Client: The target is a DUF1360 domain-containing protein, with this sequence: MDPVVFLLSLGAICRITRFITKDVLAAGLRTWVADHFGDESRPAYLVTCGWCTGIWASASVVPLAFLAGDTTVFRAVAMVLTLSYLVGLASTWLD
The starting design is a 64-residue minibinder: PPHEFEREPMIELDTIFRSQLIALADRLEAAKAKSPKDAPKMQAIIDIINLMATATEADIEAQQ

Co-folded model of the target and the binder:
Amino acid sequence: MDPVVFLLSLGAICRITRFITKDVLAAGLRTWVADHFGDESRPAYLVTCGWCTGIWASASVVPLAFLAGDTTVFRAVAMVLTLSYLVGLASTWLD
Amino acid sequence: PPHEFEREPMIELDTIFRSQLIALADRLEAAKAKSPKDAPKMQAIIDIINLMATATEADIEAQQ
């Protein structure tokens, strides 16, 4: 695997995990899962636990990186996700 | 796999990404001087950003 593809995949996985587990935009998903399966169900833990969601995000992104890592579309999407994540991490200190 | 006539858009994409990474690292370096409590955490993030920029630069050079 090309080093740049690996680093982009890592950034994308981190951004997706943060989106699902902590972002306000995904709060509707988390609420729906809790309502449908119960607050203490395994699906509710899956969408709120960064470690758990991170495993599933990795299982989705890593095969895509091997199959489509050379494509401009994959790289552009992964770059947007990586930059979004890095800016989010840095925002505590920049504002 | 990239062909020669398809490399120009990918090189421009990589160049923009590298520029954004460098700009962010520069901003974090300046902020690190003002936040000595968090400097080790900030340095780790700066190191990751610089690693990505170096990898992107190497990728640009390989495509030329």
How does it sit on the target?

Consultant: Everything said here about structure and binding comes from computer prediction; none of it has been measured. In the model, two binder helices lie against a mostly greasy surface built from target helices. On helix 1, the binder's Met10, Leu13, Phe17, Gln20, Leu24 and Leu28 run along the target from Thr71 and Arg75, past Met79 and Leu83, to Ala90 and Leu94. On helix 2, Asp38, Met42 and Ile45 gather around the target's Trp93, and Asp38 also hydrogen-bonds to it. Further along, Leu51 and Met52 meet Leu7. Asp59 forms a salt bridge with the target's Arg75, though the target's Asp2, of like charge, is close by.

Client: One candidate combines leucine 13 to phenylalanine, leucine 24 to histidine, alanine 31 to glycine and lysine 41 to tryptophan. Leu13 touches the target's Arg75, Ala76 and Met79, Leu24 touches Leu86 and Val87, and Ala31 touches Trp93. Lys41 has no steady contact. How does this variant compare with the starting design in predicted affinity for the target?

Consultant: It is predicted to fall far short, so the starting design remains the current lead. The model offers no trustworthy placement, so new contacts can't be read. Phenylalanine is bulkier than leucine and may crowd position 13, but with four changes together the cause stays open.

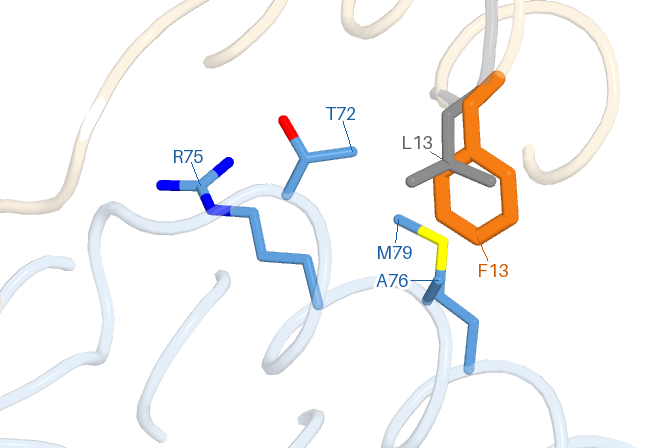
Leucine 13 to phenylalanine, laid onto the earlier design's pose, with the old side chain gray, the new one orange and target residues Thr72, Arg75, Ala76 and Met79 blue. Here and below, any dashes link polar atoms that lie close in one sampled model; the text counts only contacts that most of the models share.

Client: The next candidate has leucine 13 to aspartate, phenylalanine 17 to threonine, isoleucine 49 to leucine and leucine 51 to isoleucine. Leu13 has the contacts just described. Phe17 lies against the target's Leu8, Met79 and Leu83, Ile49 against Leu86, and Leu51 against Leu7. True or false: this set is predicted to cost the binder some of its binding to the target?

Consultant: True; a large loss is predicted, and the current lead stands. Again the model gives no reliable placement. Threonine is smaller and more polar than phenylalanine, so it probably fills the greasy site at position 17 less well, though the other three changes may share the blame.

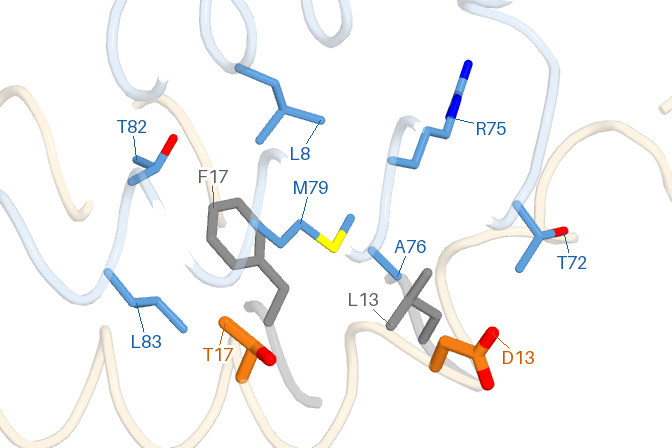
Leucine 13 to aspartate and phenylalanine 17 to threonine, laid onto the earlier design's pose, near target residues Leu8, Thr72, Arg75, Ala76, Met79, Thr82 and Leu83.

Client: Now isoleucine 45 to leucine with alanine 55 to leucine. Ile45 rests on the target's Trp93, and Ala55 on Val4. What does this pair do to predicted affinity for the target?

Consultant: It is predicted to leave it about the same, so neither change is carried forward. Leu45 now meets the target's Leu89 and Ala90 instead of Trp93, and Leu55 meets Pro3 instead of Val4. One greasy contact seems to have been traded for another at each position.

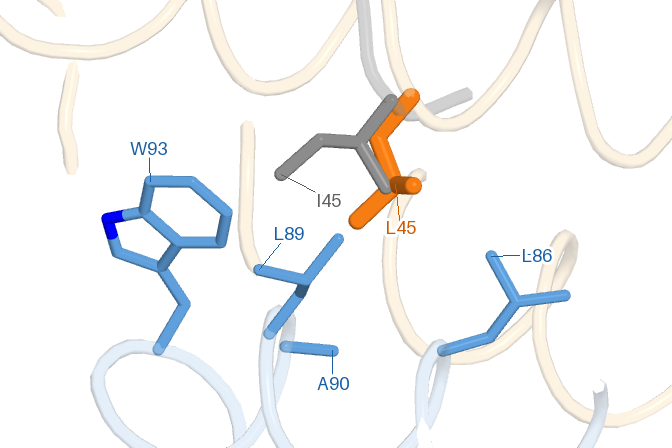
Isoleucine 45 to leucine, with target residues Leu86, Leu89, Ala90 and Trp93.

Client: Consider phenylalanine 17 to serine together with leucine 51 to phenylalanine. Phe17 touches the target's Leu8, Met79 and Leu83, and Leu51 touches Leu7. Are they predicted to help or hurt the interaction?

Consultant: Hurt, and badly, according to the predictions; the current lead is unchanged. No dependable placement comes out of the model. Serine is small and polar, so it probably can't replace the greasy bulk of Phe17, but the change at position 51 isn't ruled out as a cause.

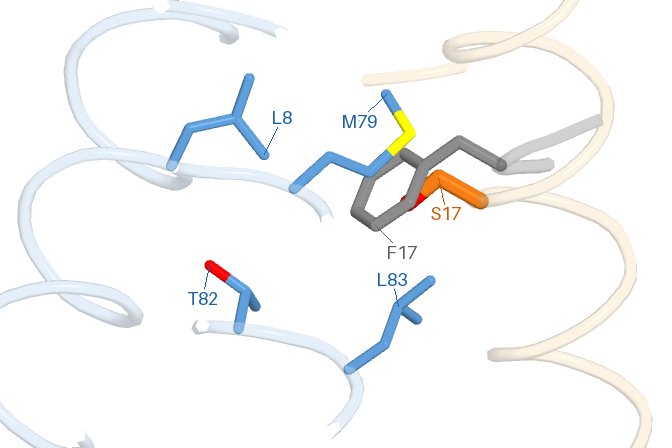
Phenylalanine 17 to serine, with target residues Leu8, Met79, Thr82 and Leu83.

Client: The next candidate carries proline 1 to leucine, leucine 21 to methionine, alanine 55 to glutamine and aspartate 59 to glutamate. Pro1 only grazes the target's Asp70, and Leu21 only grazes Leu83 and Leu86. Ala55 touches Val4. Asp59 touches Val4 and forms the salt bridge with Arg75, close to Asp2. Is the binder predicted to hold the target more tightly with these?

Consultant: No, about the same is predicted, and the current lead stays. Leu1 has no steady contact. Met21 sits more firmly on the target's Leu83 and Leu86, while the binder's Phe17 lets go of Leu83. Gln55 reaches Pro3 and Leu7. Glu59 keeps the salt bridge and its neighbors, probably because it carries the same charge as aspartate.

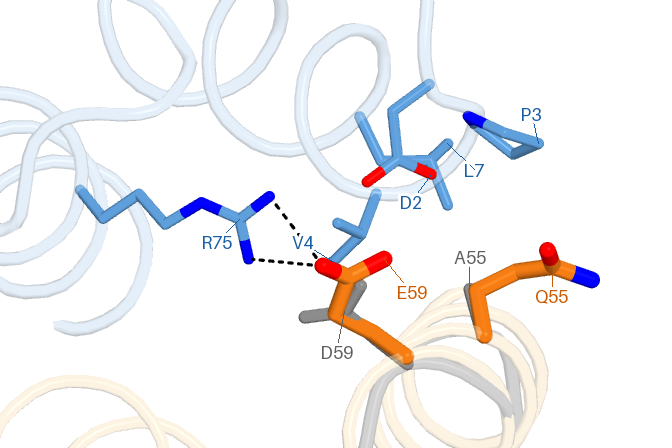
Aspartate 59 to glutamate and alanine 55 to glutamine, with target residues Asp2, Pro3, Val4, Leu7 and Arg75.

Client: Aspartate 14 to glutamine comes with methionine 52 to tyrosine. Asp14 lightly meets the target's Arg75 and Met79, and Met52 rests on Leu7 and Thr82. How does this variant compare with the current lead in predicted affinity?

Consultant: It is predicted to outperform it, so both changes are carried forward in a new lead. Tyr52 keeps the contacts with the target's Leu7 and Thr82, and its side chain adds hydrogen bonds to the backbone of Leu7 and Gly11. Gln14 settles on Met79. Nearby, Met10 gains Met79, Phe17 gains Thr82 and Leu28 gains Trp93, while Leu13 loses Arg75. Tyrosine's mix of aromatic ring and polar hydroxyl is a likely contributor, but the pair was not separated.

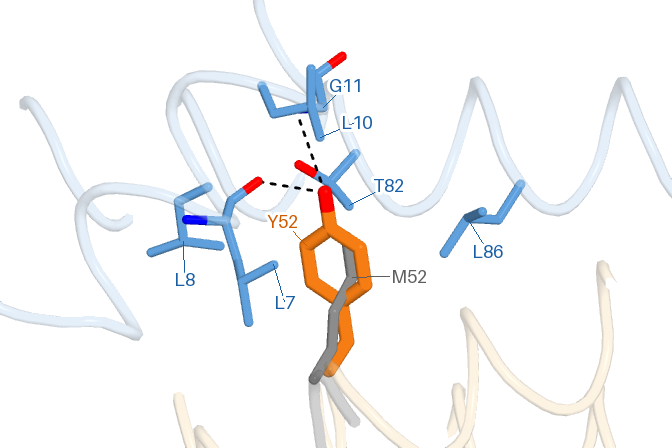
Methionine 52 to tyrosine, with target residues Leu7, Leu8, Leu10, Gly11, Thr82 and Leu86.

Client: On that lead, take lysine 41 to proline and isoleucine 45 to leucine. Both old residues touch the target's Trp93. True or false: this is predicted to cost the binder some of its binding?

Consultant: False; binding is predicted to hold at about the same level, and the current lead stays. Pro41 still touches the target's Trp93, and Leu45 adds Leu89 and Ala90 to it. Against that, Leu28 loses Trp93 and Asp38 loses its hydrogen bond there. These gains and losses may roughly cancel.

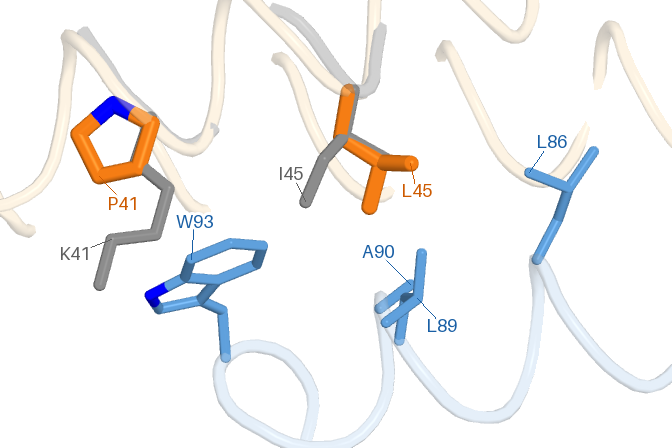
Isoleucine 45 to leucine and lysine 41 to proline, with target residues Leu86, Leu89, Ala90 and Trp93.

Client: What does lysine 41 to phenylalanine with isoleucine 49 to arginine do to predicted affinity? Lys41 touches the target's Trp93, and Ile49 touches Leu86.

Consultant: It is predicted to reduce it, so the current lead is kept. Phe41 stays on the target's Trp93, but Arg49 has no steady contact. Met10 loses Met79, Leu28 loses Trp93, and Asp38 loses its hydrogen bond to Trp93. Small gains appear elsewhere: Leu21 on Leu83, Ala31 on Leu94 and Ala55 on Val4. Arginine's charge probably suits the greasy spot beside Leu86 poorly, though Phe41 could also matter.

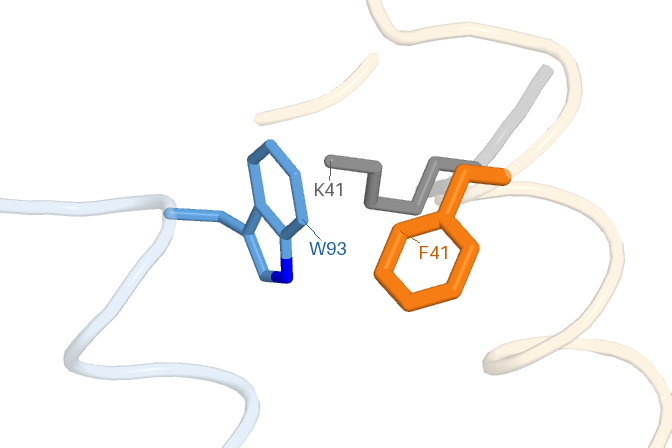
Lysine 41 to phenylalanine, with target residue Trp93.

Client: Another candidate joins phenylalanine 17 to histidine, glutamine 20 to leucine, leucine 28 to phenylalanine and alanine 31 to phenylalanine. Phe17 touches the target's Leu8, Met79 and Thr82, Gln20 touches Leu83, Leu28 touches Ala90 and Trp93, and Ala31 only brushes Trp93. Is this predicted to help or hurt?

Consultant: Hurt, with a large predicted loss; the current lead remains. His17 meets the target's Met79 and Leu83 but misses Leu8 and Thr82. Leu20 stays on Leu83, Phe28 moves to Leu89 and Ala90, and Phe31 covers Trp93 and Leu94. Leu21 gains Leu83 and Ala55 gains Val4, yet Asp38 and Ile45 both lose Trp93. The added bulk of two phenylalanines may be displacing helix 2 there, but no single change can be blamed.

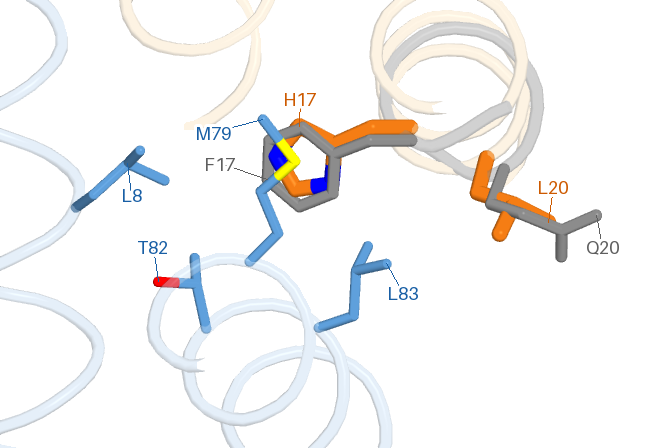
Phenylalanine 17 to histidine and glutamine 20 to leucine, with target residues Leu8, Met79, Thr82 and Leu83.

Client: Next is aspartate 38 to glutamate with isoleucine 49 to methionine. Asp38 touches and hydrogen-bonds to the target's Trp93, and Ile49 lies on Leu86. Do the predictions show tighter binding with them?

Consultant: No, about the same is expected, and neither is carried forward. Glu38 keeps both the contact and the hydrogen bond to the target's Trp93, and Met49 stays on Leu86. Leu21 picks up Leu83 while Leu24 lets go of Leu86. Each new side chain resembles the old one in charge or greasiness, which probably explains the small effect.

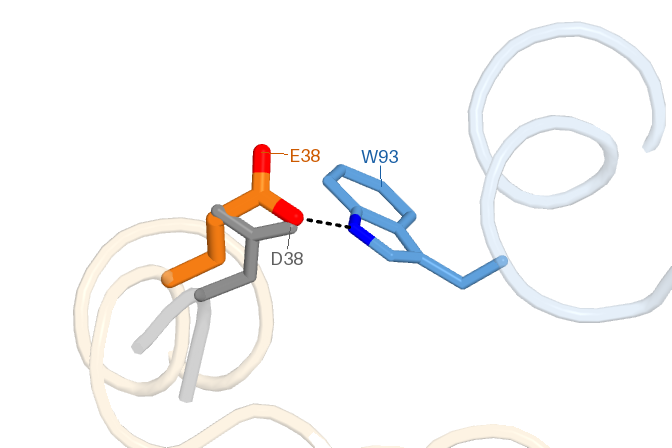
Aspartate 38 to glutamate, with target residue Trp93.

Client: How does a variant with glutamate 8 to arginine, proline 9 to leucine, alanine 31 to lysine and isoleucine 45 to leucine compare with the current lead in predicted affinity? Glu8 and Pro9 have no steady contact, Ala31 brushes the target's Trp93, and Ile45 rests on it.

Consultant: It is predicted to come out ahead, and all four changes enter the new lead. Arg8 still touches nothing steadily, and Leu9 only skims the target's Thr72. Lys31 lies along Trp93 and Leu94. Leu45 holds Trp93 and adds Leu89 and Ala90. Leu24 gains Ala90, while Leu28 loses Trp93. Lysine's longer side chain may help by reaching more of the target than alanine did, but the four are not separated.

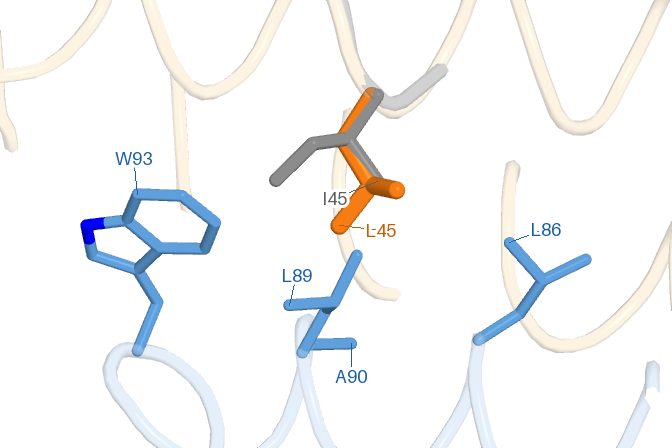
Isoleucine 45 to leucine, with target residues Leu86, Leu89, Ala90 and Trp93.

Client: True or false: glutamate 6 to histidine with leucine 21 to tyrosine is predicted to cost some binding? Glu6 lightly touches the target's Thr72, and Leu21 grazes Leu83 and Leu86.

Consultant: True, a loss is predicted, and the current lead stays. His6 still has only a light touch on the target's Thr72. Tyr21 sits more fully on Leu83 and Leu86, but Phe17 gives up Leu8 and Thr82 and gains Val80. Ala55 gains Val4. Tyrosine's bulk may be pushing Phe17 aside, though the histidine could contribute.

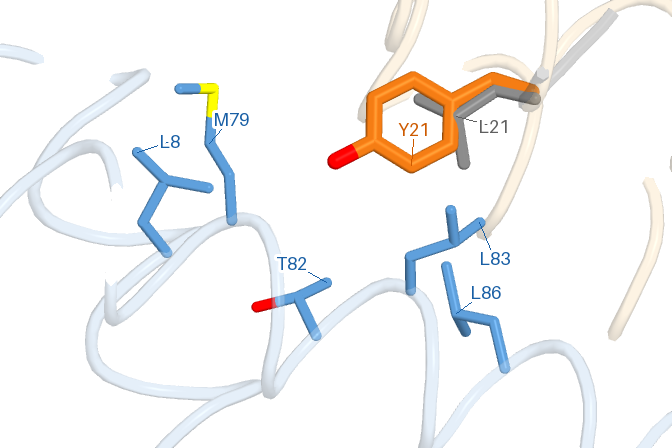
Leucine 21 to tyrosine, with target residues Leu8, Met79, Thr82, Leu83 and Leu86.

Client: What does methionine 10 to aspartate with tyrosine 52 to methionine do to predicted affinity? Met10 touches the target's Thr72, Arg75 and Met79. Tyr52 touches Leu7, Thr82 and Leu86 and hydrogen-bonds to the backbone of Leu7 and Gly11.

Consultant: It is predicted to reduce it, so the current lead is kept. Asp10 forms a salt bridge with the target's Arg75 but drops the other contacts. Met52 keeps Leu7 and Thr82 and loses Leu86 and the hydrogen bonds. Leu24 loses Ala90, and Leu21 gains Leu83. The new charge pair probably doesn't repay what the two positions give up together.

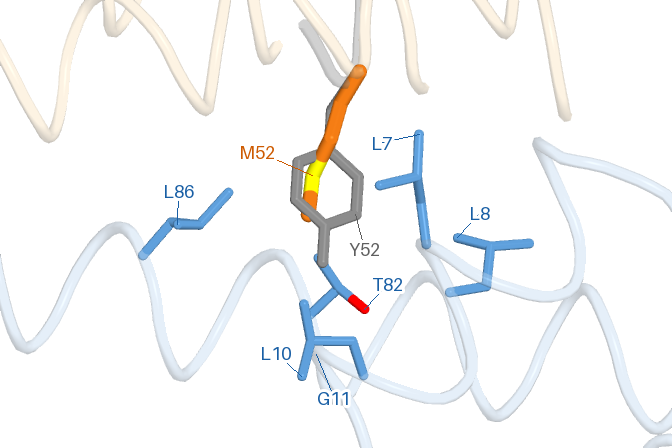
Tyrosine 52 to methionine, with target residues Leu7, Leu8, Leu10, Gly11, Thr82 and Leu86.

Client: Are methionine 10 to phenylalanine, leucine 24 to phenylalanine, lysine 31 to tryptophan and methionine 42 to isoleucine predicted to help or hurt? Met10 has the contacts just given, Leu24 touches the target's Leu86, Val87 and Ala90, Lys31 touches Trp93 and Leu94, and Met42 touches Trp93.

Consultant: Hurt, by a wide predicted margin; the current lead stands. There is no placement firm enough to read contacts from. Three bulky aromatic side chains arriving at once may overcrowd helix 1, but the data can't say which change matters.

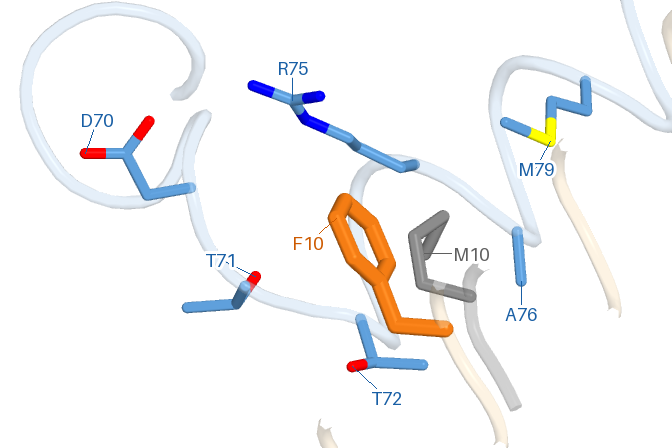
Methionine 10 to phenylalanine, with target residues Asp70, Thr71, Thr72, Arg75, Ala76 and Met79.

Client: Is binding predicted to improve with leucine 21 to phenylalanine and leucine 28 to isoleucine? Leu21 grazes the target's Leu83 and Leu86, and Leu28 rests on Ala90 and Leu94.

Consultant: No, much worse is predicted, and the current lead stays. Phe21 covers the target's Thr82, Leu83 and Leu86, but Phe17 again loses Leu8 and Thr82 and gains Val80. Ile28 keeps Ala90 and loses Leu94, Leu24 loses Ala90, and Ala55 gains Val4. As with tyrosine, an aromatic at position 21 may be too bulky beside Phe17, though isoleucine 28 may share the fault.

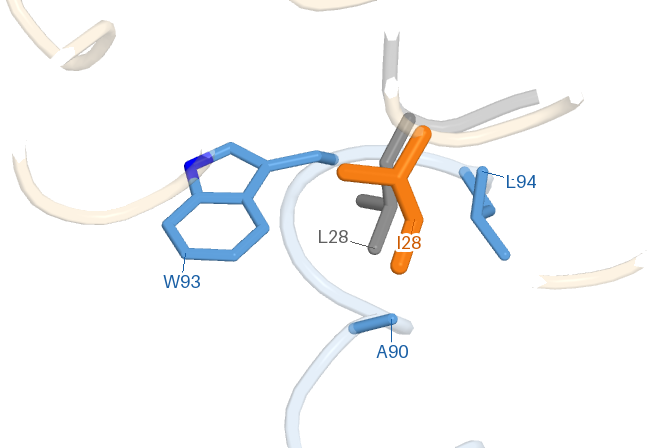
Leucine 28 to isoleucine, with target residues Ala90, Trp93 and Leu94.

Client: How does lysine 41 to alanine with aspartate 59 to glutamate compare with the current lead in predicted affinity? Lys41 touches the target's Trp93. Asp59 touches Val4 and holds the salt bridge with Arg75, near Asp2.

Consultant: It is predicted to match the lead closely, so neither change is adopted. Ala41 still touches the target's Trp93, and Glu59 repeats every contact of Asp59, including the uneasy closeness to Asp2. Keeping the negative charge at position 59 probably preserves the salt bridge.

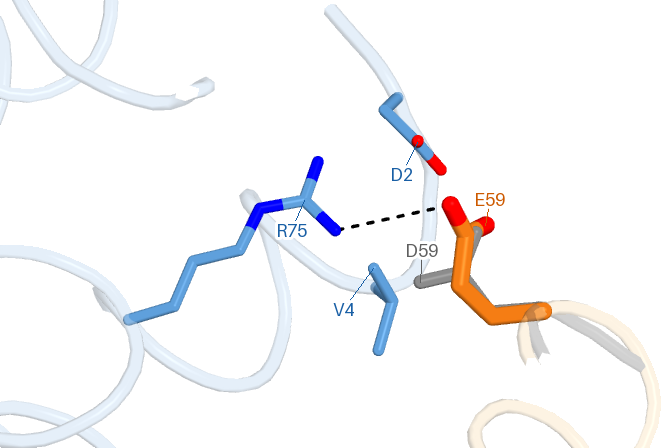
Aspartate 59 to glutamate, with target residues Asp2, Val4 and Arg75.

Client: True or false: proline 1 to serine with leucine 24 to lysine is predicted to cost the binder some binding? Pro1 has no steady contact, and Leu24 touches the target's Leu86, Val87 and Ala90.

Consultant: False; a gain is predicted, and both changes go into the new lead. Ser1 still touches nothing steadily. Lys24 keeps only the target's Val87, while Leu28 regains Trp93. The contacts don't clearly explain the gain. Lysine 24 is the likelier source, since position 1 is idle in both versions, but it was not tested alone.

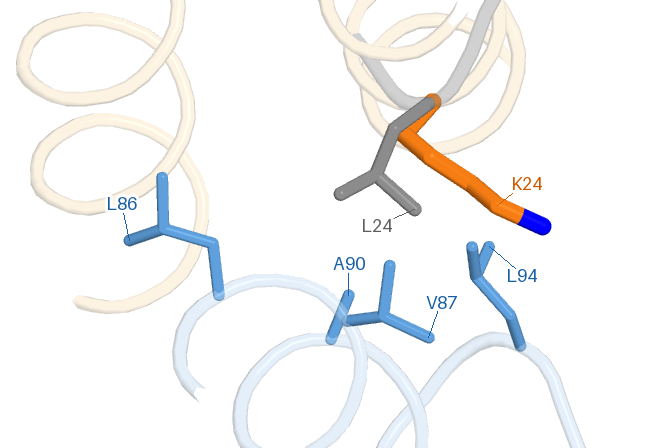
Leucine 24 to lysine, with target residues Leu86, Val87, Ala90 and Leu94.

Client: Which design is predicted to be best overall, and what does this target want from a binder?

Consultant: The best is this latest lead, predicted to be far stronger than the starting design, with a confident modelled interface. Its sequence is: SPHEFERRLMIELQTIFRSQLIAKADRLEAKKAKSPKDAPKMQALIDIINLYATATEADIEAQQ

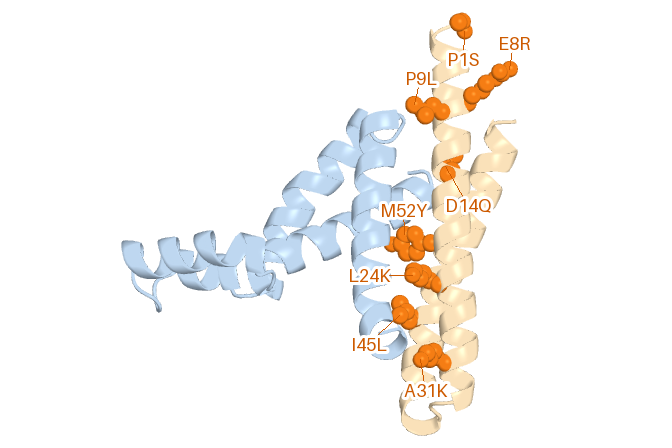
The whole final complex, with the target pale blue, the binder pale orange and the side chains that differ from the start shown as orange spheres.

The predictions favor a greasy stripe on helix 1. Phe17 is its center, touching the target's Leu8, Met79, Thr82 and Leu83; threonine, serine and histidine there all came with large predicted losses, always alongside other changes. Met10, Leu13 and Leu28 also look best left greasy and unchanged, with the same caution. Position 21 accepts methionine, but candidates with tyrosine or phenylalanine there fared worse.

Around the target's Trp93, the predictions favor an acid at position 38, methionine at 42 and a greasy residue at 45, where leucine serves at least as well as isoleucine. Position 41 tolerates proline or alanine. Lysine appears in improved candidates at 24 and 31, while bulky aromatics at either appear only in failed combinations.

At the other end, tyrosine at 52 is favored: it arrived with a predicted gain, and its removal came with a loss, though never alone. Position 59 wants a negative charge for the target's Arg75, and aspartate or glutamate will do. Position 49 seems to need a greasy side chain and looks a poor place for arginine.

What the predictions advise against, then, is small or polar replacements at Phe17, extra aromatic bulk along helix 1, and a charge at position 49 beside the target's Leu86.